Designing a minibinder for an HhH-GPD DNA repair protein

The target is an Actinomycetes protein of the HhH-GPD superfamily of base excision DNA repair proteins, or possibly one domain of it. The binder is a helical miniprotein of 63 residues. All structures and binding effects described here are computed predictions, and none has been measured.

Target sequence: MAIHITGDETADQVLTDSPFALLVGMMLDQQYPMEHAFRGPAKVLERFGTLEPATIAAADPEEFAGMCATPPAIHRFPGSMAARLQELARIVTDEYDGHAERVWLEAADGKDLLKRMMALPGFGKQKAQIFVALLAKQLDVRPDGWDAVVGDYSLEGHRSVADVVDGASLQKVRDFKKQKKAAAKEQAAT

Starting binder sequence: QDYYYRNPTYVEMDELYMEAQATKPDDPEVQKFLKDFLDSLEDLDEEDIKRKVAELKRLLGLQ

The two are predicted to dock like this:
Amino acid sequence: MAIHITGDETADQVLTDSPFALLVGMMLDQQYPMEHAFRGPAKVLERFGTLEPATIAAADPEEFAGMCATPPAIHRFPGSMAARLQELARIVTDEYDGHAERVWLEAADGKDLLKRMMALPGFGKQKAQIFVALLAKQLDVRPDGWDAVVGDYSLEGHRSVADVVDGASLQKVRDFKKQKKAAAKEQAAT
Amino acid sequence: QDYYYRNPTYVEMDELYMEAQATKPDDPEVQKFLKDFLDSLEDLDEEDIKRKVAELKRLLGLQ
Repeated sequence: MAIHITGDETADQVLTDSPFALLVGMMLDQQYPMEHAFRGPAKVLERFGTLEPATIAAADPEEFAGMCATPPAIHRFPGSMAARLQELARIVTDEYDGHAERVWLEAADGKDLLKRMMALPGFGKQKAQIFVALLAKQLDVRPDGWDAVVGDYSLEGHRSVADVVDGASLQKVRDFKKQKKAAAKEQAAT
Repeated sequence: QDYYYRNPTYVEMDELYMEAQATKPDDPEVQKFLKDFLDSLEDLDEEDIKRKVAELKRLLGLQ
């Protein structure tokens, strides 16, 4: 099952081929446009030479941060995100034997999957719910009750990156996210 | 499109983050701050980040 999020064939192929790349792209999708966040794993692969979690976790932190910050950087906060990326890599190495897909393939049901996702650095409830929906909608990974734990992200529409399959759907999701942010800001001001 | 934007507040926060990791890796208060910063980042505007910069400077003994 092929990923089509970034508008860049090479970056999408890296996401398709590497479960760890998919996690990293989702982790980087904060305070940064989602299509650019999901291009980050391909940048790491090109510059560092591997996406092997054990190798990333063992890298010198200053050297890894410098590589992530090399223009075009992987994120708006590349040093901070490099550190989080190495933490994610360490967890995948230590708890999942270096196989990021085990996070979701070994989950007993949707509740367990959501719990496993929320244990990862940078995966708050909303991000974890979106990733569970991405796995179900785009990779056909559907543990029992997955749709019950992700709220509206299970619904058809253009609500999150889980619904991005081309340039048109990407733009619709960006518009939805912008509208949702504006609505939340207005409510907080009352 | 990429990280070469020149917003000095975001650059300063990122540099302080890296300095805190390098100099205080075992300080539980600093490490909690860094974790909380990244966990909340999606909800922070620039004024929020300015406040985070000021607080991290205090934690590191900088002014």

The site includes a target loop running from Q30 to P33, another loop carrying R76 and F77, and the helix that follows from P78 to R84. The binder faces it mainly with its second and third helices. Each design below is made from the incumbent, the best design so far, and compared with it. Substitutions always refer to the binder.

What does L38A do? L38, in the binder's third helix, rests against target S80 and R84, and its backbone hydrogen-bonds to R84. The result is a large predicted loss, with no reliable placement of the binder on the target. Alanine probably cannot cover the surface that leucine does, including the nonpolar stem of the arginine.

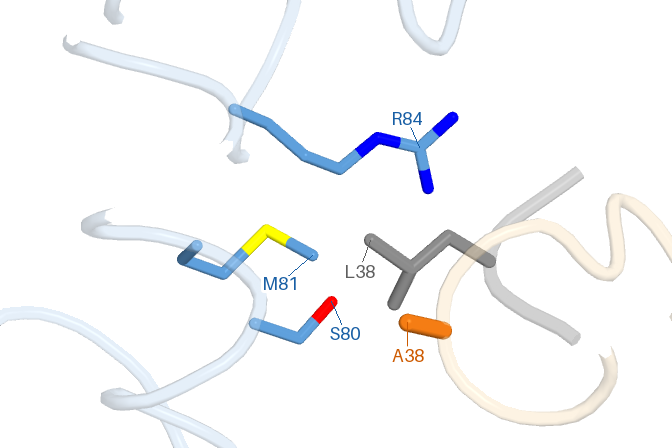
L38A beside target S80, M81 and R84, with the old side chain gray, the new one orange and target residues blue. Here and below, any dashes link polar atoms that lie close in one sampled model; a bond that most other predictions lack is treated as absent in the text.

How does L41K fare? L41, also in the third helix, lies against target Q31 and F77 and makes a backbone hydrogen bond to Q31. This design suffers a large predicted loss, and its binding position is uncertain. Lysine has a long carbon chain, but its charged tip is likely a poor substitute for leucine beside an aromatic ring.

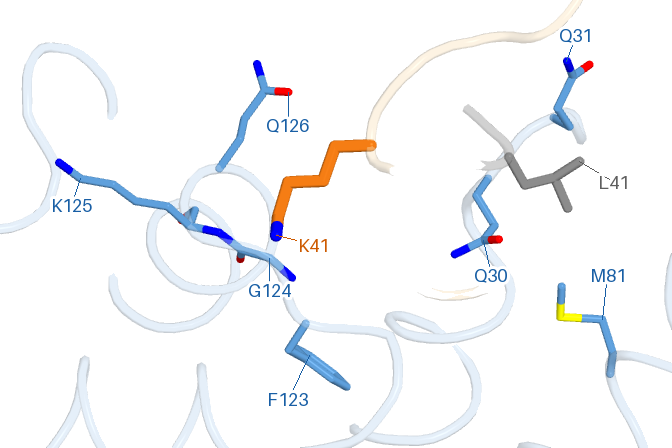
L41K overlaid on the incumbent's pose, near target Q30, Q31, M81 and K125.

What about Q21D? Q21, in the binder's second helix, only grazes target A83. A large predicted loss follows, and no convincing complex emerges. So light a contact does not explain this, although aspartate is generally less suited to helices than glutamine and also adds a negative charge.

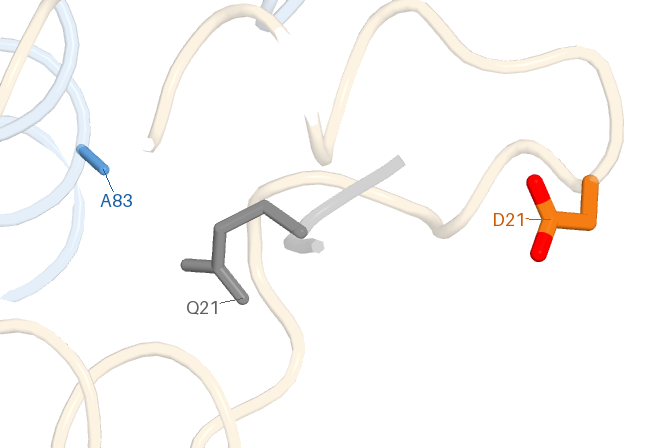
Q21D overlaid on the incumbent's pose, near target A83.

What happens with Y3D? Y3, in the binder's first helix, brushes target R76. Predicted binding is essentially unchanged, so the starting design remains the incumbent. The aspartate makes no consistent contact with the target, which suggests that the tyrosine contributes little there.

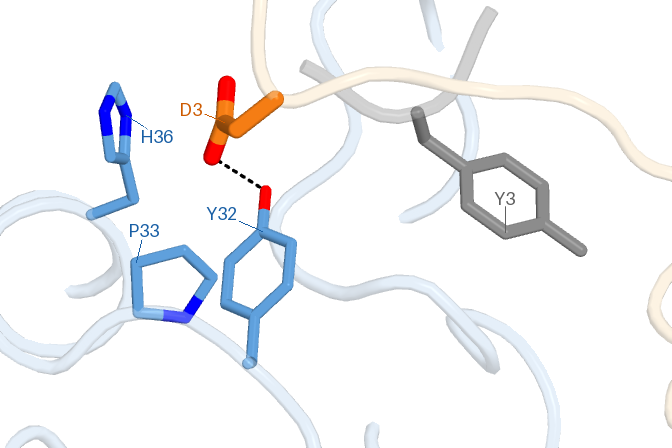
Y3D with target Y32, P33 and H36, the incumbent overlaid on the new pose.

What is the effect of L38G? This removes the side chain that meets target S80 and R84, at a position whose backbone also bonds to R84. The outcome is a predicted loss. Glycine keeps the backbone hydrogen bond, but the leucine's packing is gone, and binder L41 no longer rests on target Q31. Both small replacements point to a need for bulk here, though the contacts do not explain why glycine costs less than alanine.

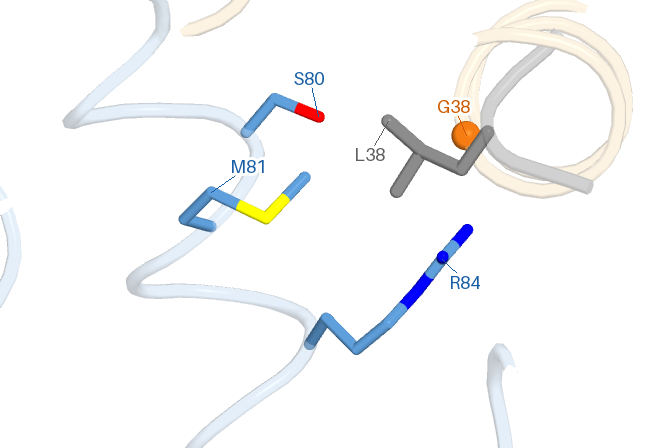
L38G beside target S80, M81 and R84.

How does Y5F compare? Y5, in the binder's first helix, makes only glancing contact with target R76, and phenylalanine is the same side chain without its hydroxyl. The predicted loss is large. The binder shifts, F5 just reaches target Y32 and A73, and binder E42 loses its hydrogen bond to the backbone of target Q31. A polar group at position 5 may help settle the binder's orientation, though no hydrogen bond from the tyrosine is seen to support this.

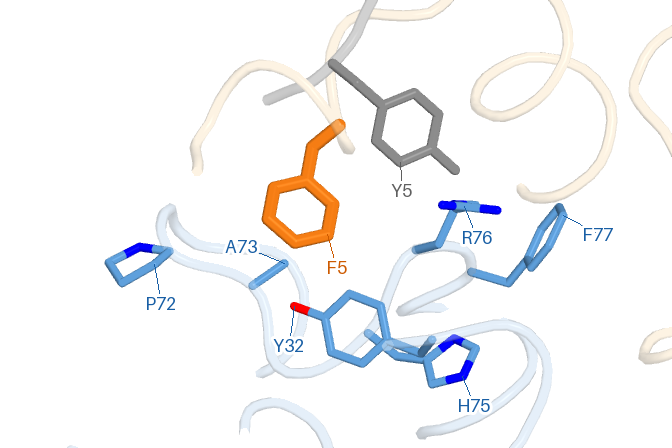
Y5F among target Y32, A73, H75, R76 and F77.

What comes of L44E? L44 sits in the loop after the binder's third helix and hydrogen-bonds to target Q31 through its backbone. It brings a large predicted loss and leaves the binder without a well-defined position. Glutamate has the same backbone atoms, so the cause is probably indirect: the leucine may hold the loop in the shape that presents them to Q31.

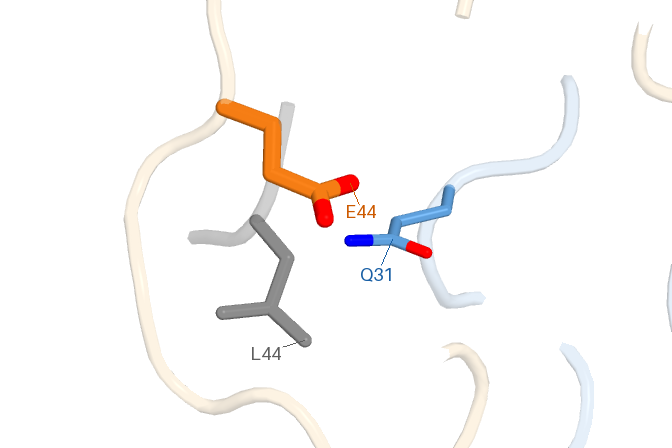
L44E near target Q31.

What does L41D do? It puts a short, acidic side chain where leucine meets target Q31 and F77 and bonds to Q31 through its backbone. Here the prediction is a large loss, with no trustworthy bound arrangement. As with lysine, shielding a charge from water at this spot is likely costly, whatever its sign.

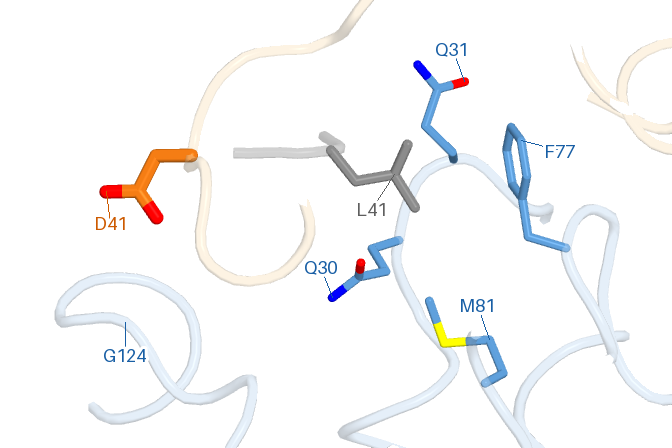
L41D overlaid on the incumbent's pose, near target Q30, Q31, F77 and M81.

And L41H? Histidine offers a flat, polar ring in place of the leucine that lies against target Q31 and F77. This design also shows a large predicted loss and cannot be placed with confidence. Basic, acidic and polar aromatic side chains all do badly here, which suggests that position 41 needs a nonpolar one.

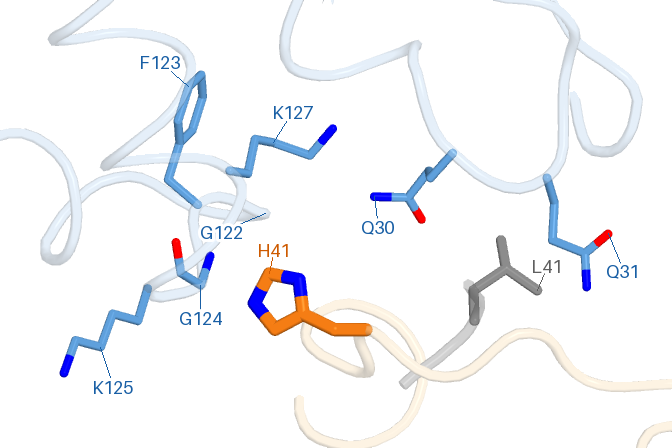
L41H overlaid on the incumbent's pose, near target Q30, Q31 and G122 to K125.

What follows from D39Q? D39, in the binder's third helix, forms a salt bridge with target R84. The substitution causes a large predicted loss, and the model finds no dependable binding position. Glutamine can hydrogen-bond but has no charge, so the likely cause is the missing attraction to the arginine.

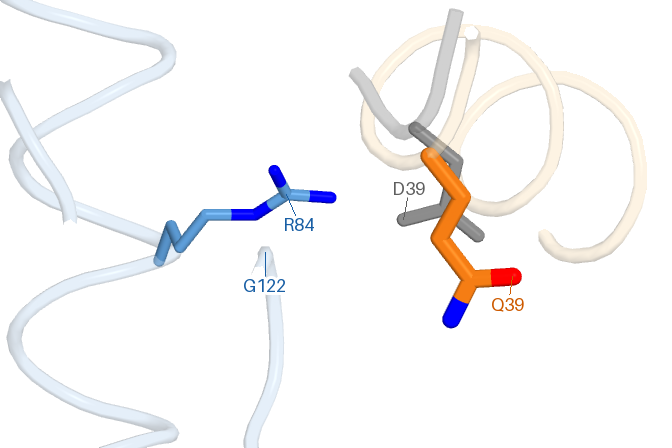
D39Q overlaid on the incumbent's pose, near target R84 and G122.

How does Y5H fare? The binder tyrosine that grazes target R76 becomes a smaller ring containing nitrogen. This is a predicted gain, and the design becomes the incumbent. H5 has no consistent target contact, but the backbone of binder L38 gains a hydrogen bond to target Q30. The benefit may come from a small adjustment in how the binder sits. Tyrosine and histidine both outperform phenylalanine, which fits a preference for some polarity here.

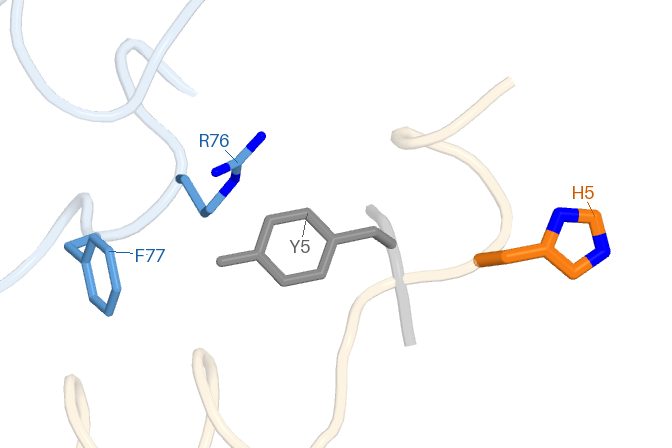
Y5H near target R76 and F77.

What about D14Y? D14, in the binder's second helix, lies against target F77, P78 and G79, and hydrogen-bonds to the backbone of G79 and S80 and to the S80 side chain. A large predicted loss results, with no credible complex. The first turn of a helix exposes backbone NH groups, and a small carboxylate is well suited to capping them. Tyrosine probably cannot reproduce those bonds and is too bulky for the space.

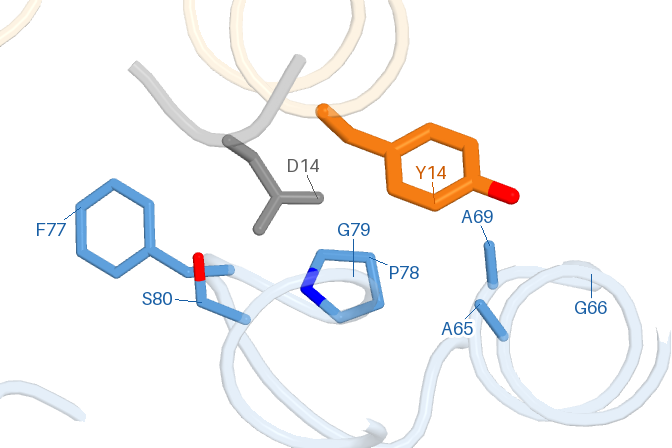
D14Y near target A65, A69 and F77 to S80.

What does L38A do now that H5 is present? In this incumbent, binder L38 still rests on target S80 and R84, while its backbone bonds to Q30. The predicted loss is again large, and the bound position is again uncertain. The same outcome in both backgrounds strengthens the inference that the leucine side chain itself matters.

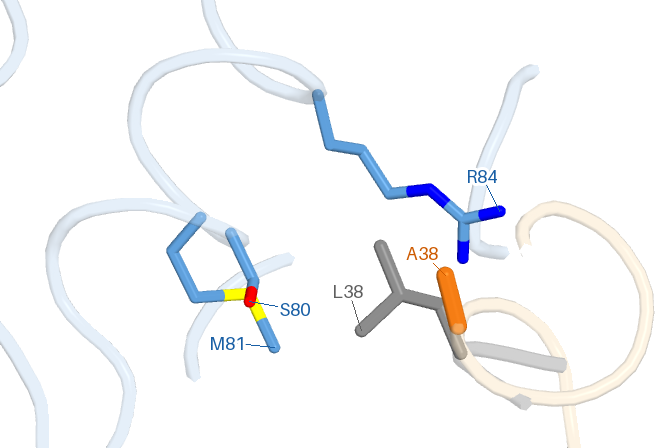
L38A overlaid on the pose of the H5 incumbent, beside target S80, M81 and R84.

What happens with A22K? A22, in the binder's second helix, has no lasting contact with the target. The design earns a predicted gain and takes over as the incumbent, keeping H5. K22 lies against target E62 and forms a salt bridge with it. The long, positive side chain likely helps by reaching an acidic residue that alanine cannot, extending the edge of the interface.

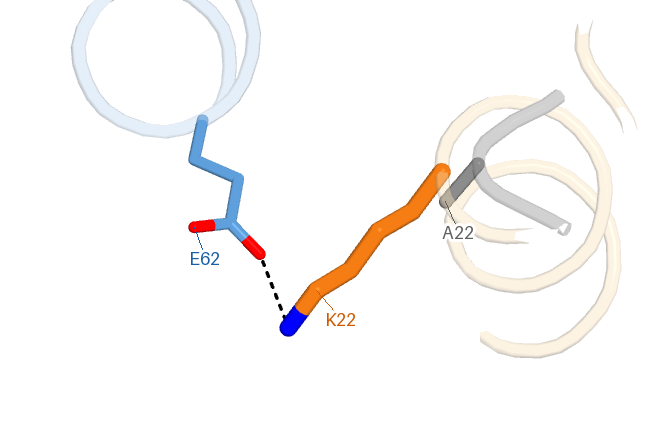
A22K beside target E62.

How does R6N+Y17F+K32A+A54V compare? Y17, in the binder's second helix, rests on target S80. Binder R6, K32 and A54, in the first, third and fourth helices, make no regular target contact. Together the substitutions give a predicted gain, and all are carried into the new incumbent.

F17 now lies against target A83 as well as S80, while N6, A32 and V54 stay out of regular contact. Binder H5 now packs against target Y32 and hydrogen-bonds to it, and the backbone of binder L38 bonds to R84 again, although binder L41 gives up a contact with Q30. Phenylalanine may suit the methyl group of A83, and the other substitutions may act through the binder's fold. Since they arrive together, none can be given the credit alone.

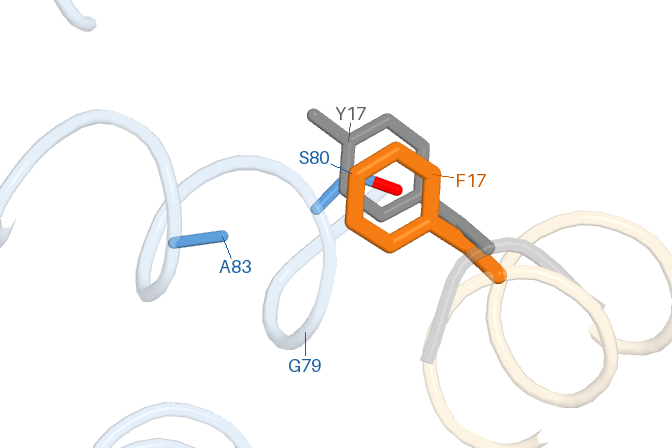
Y17F, one of the substitutions in this design, beside target G79, S80 and A83.

What does Y3D do in this background? Binder Y3 still only skims target R76. Predicted binding stays about level, and the incumbent is kept. D3 touches R76 just as lightly, with no salt bridge, and binder L38 loses its packing on R84 without an evident cost. In both backgrounds, position 3 appears indifferent to this swap.

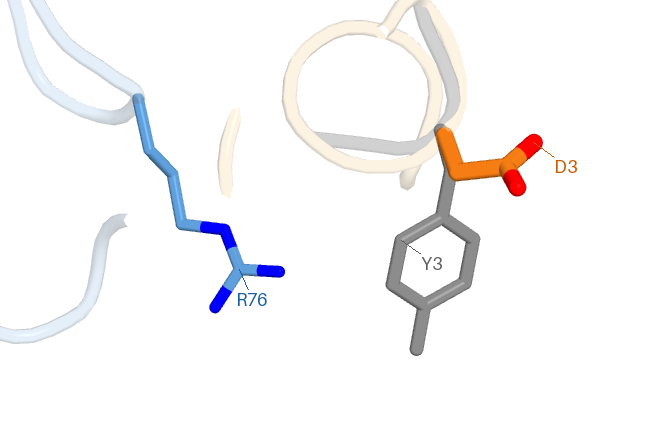
Y3D near target R76.

The best design overall carries Y5H+R6N+Y17F+A22K+K32A+A54V. It shows a large predicted gain over the start, and its interface is modelled with confidence.

Final binder sequence: QDYYHNNPTYVEMDELFMEAQKTKPDDPEVQAFLKDFLDSLEDLDEEDIKRKVVELKRLLGLQ

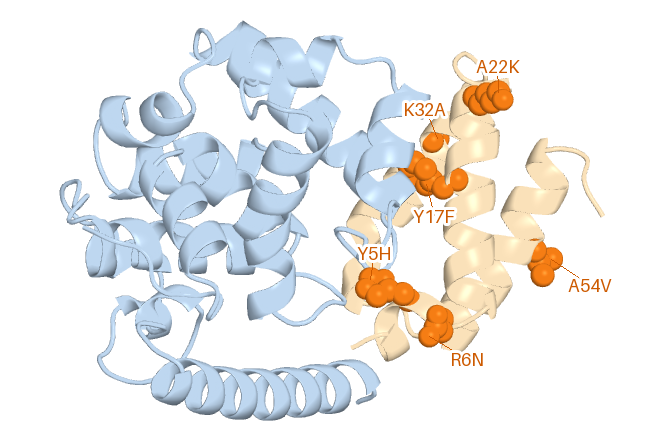
The final complex, with the target pale blue, the binder pale orange and side chains that differ from the start as orange spheres.

The predictions favor a binder that surrounds target F77 with nonpolar and aromatic side chains, supplied here by Y10, M13, F37 and L41, of which only L41 was varied. They also favor a small acid at binder position 14 to cap the target helix at G79 and S80, a leucine-sized side chain at 38 against S80 and R84, and an acid at 39 to pair with R84. Binder L41 and L44 hold target Q31 through their backbones, and both are best left as leucine among the options tried.

At the edges, the predictions favor lysine at binder position 22 opposite target E62, and histidine at 5, which ends up beside target Y32 and H75. Phenylalanine at 17 fits against S80 and A83, though its separate contribution is unknown. They argue against charged or polar residues at 41, a shrunken side chain at 38, a neutral amide at 39 and a bulky ring at 14. They also disfavor phenylalanine at 5, aspartate at 21 and glutamate at 44, so a side chain with little direct target contact is not necessarily free to change.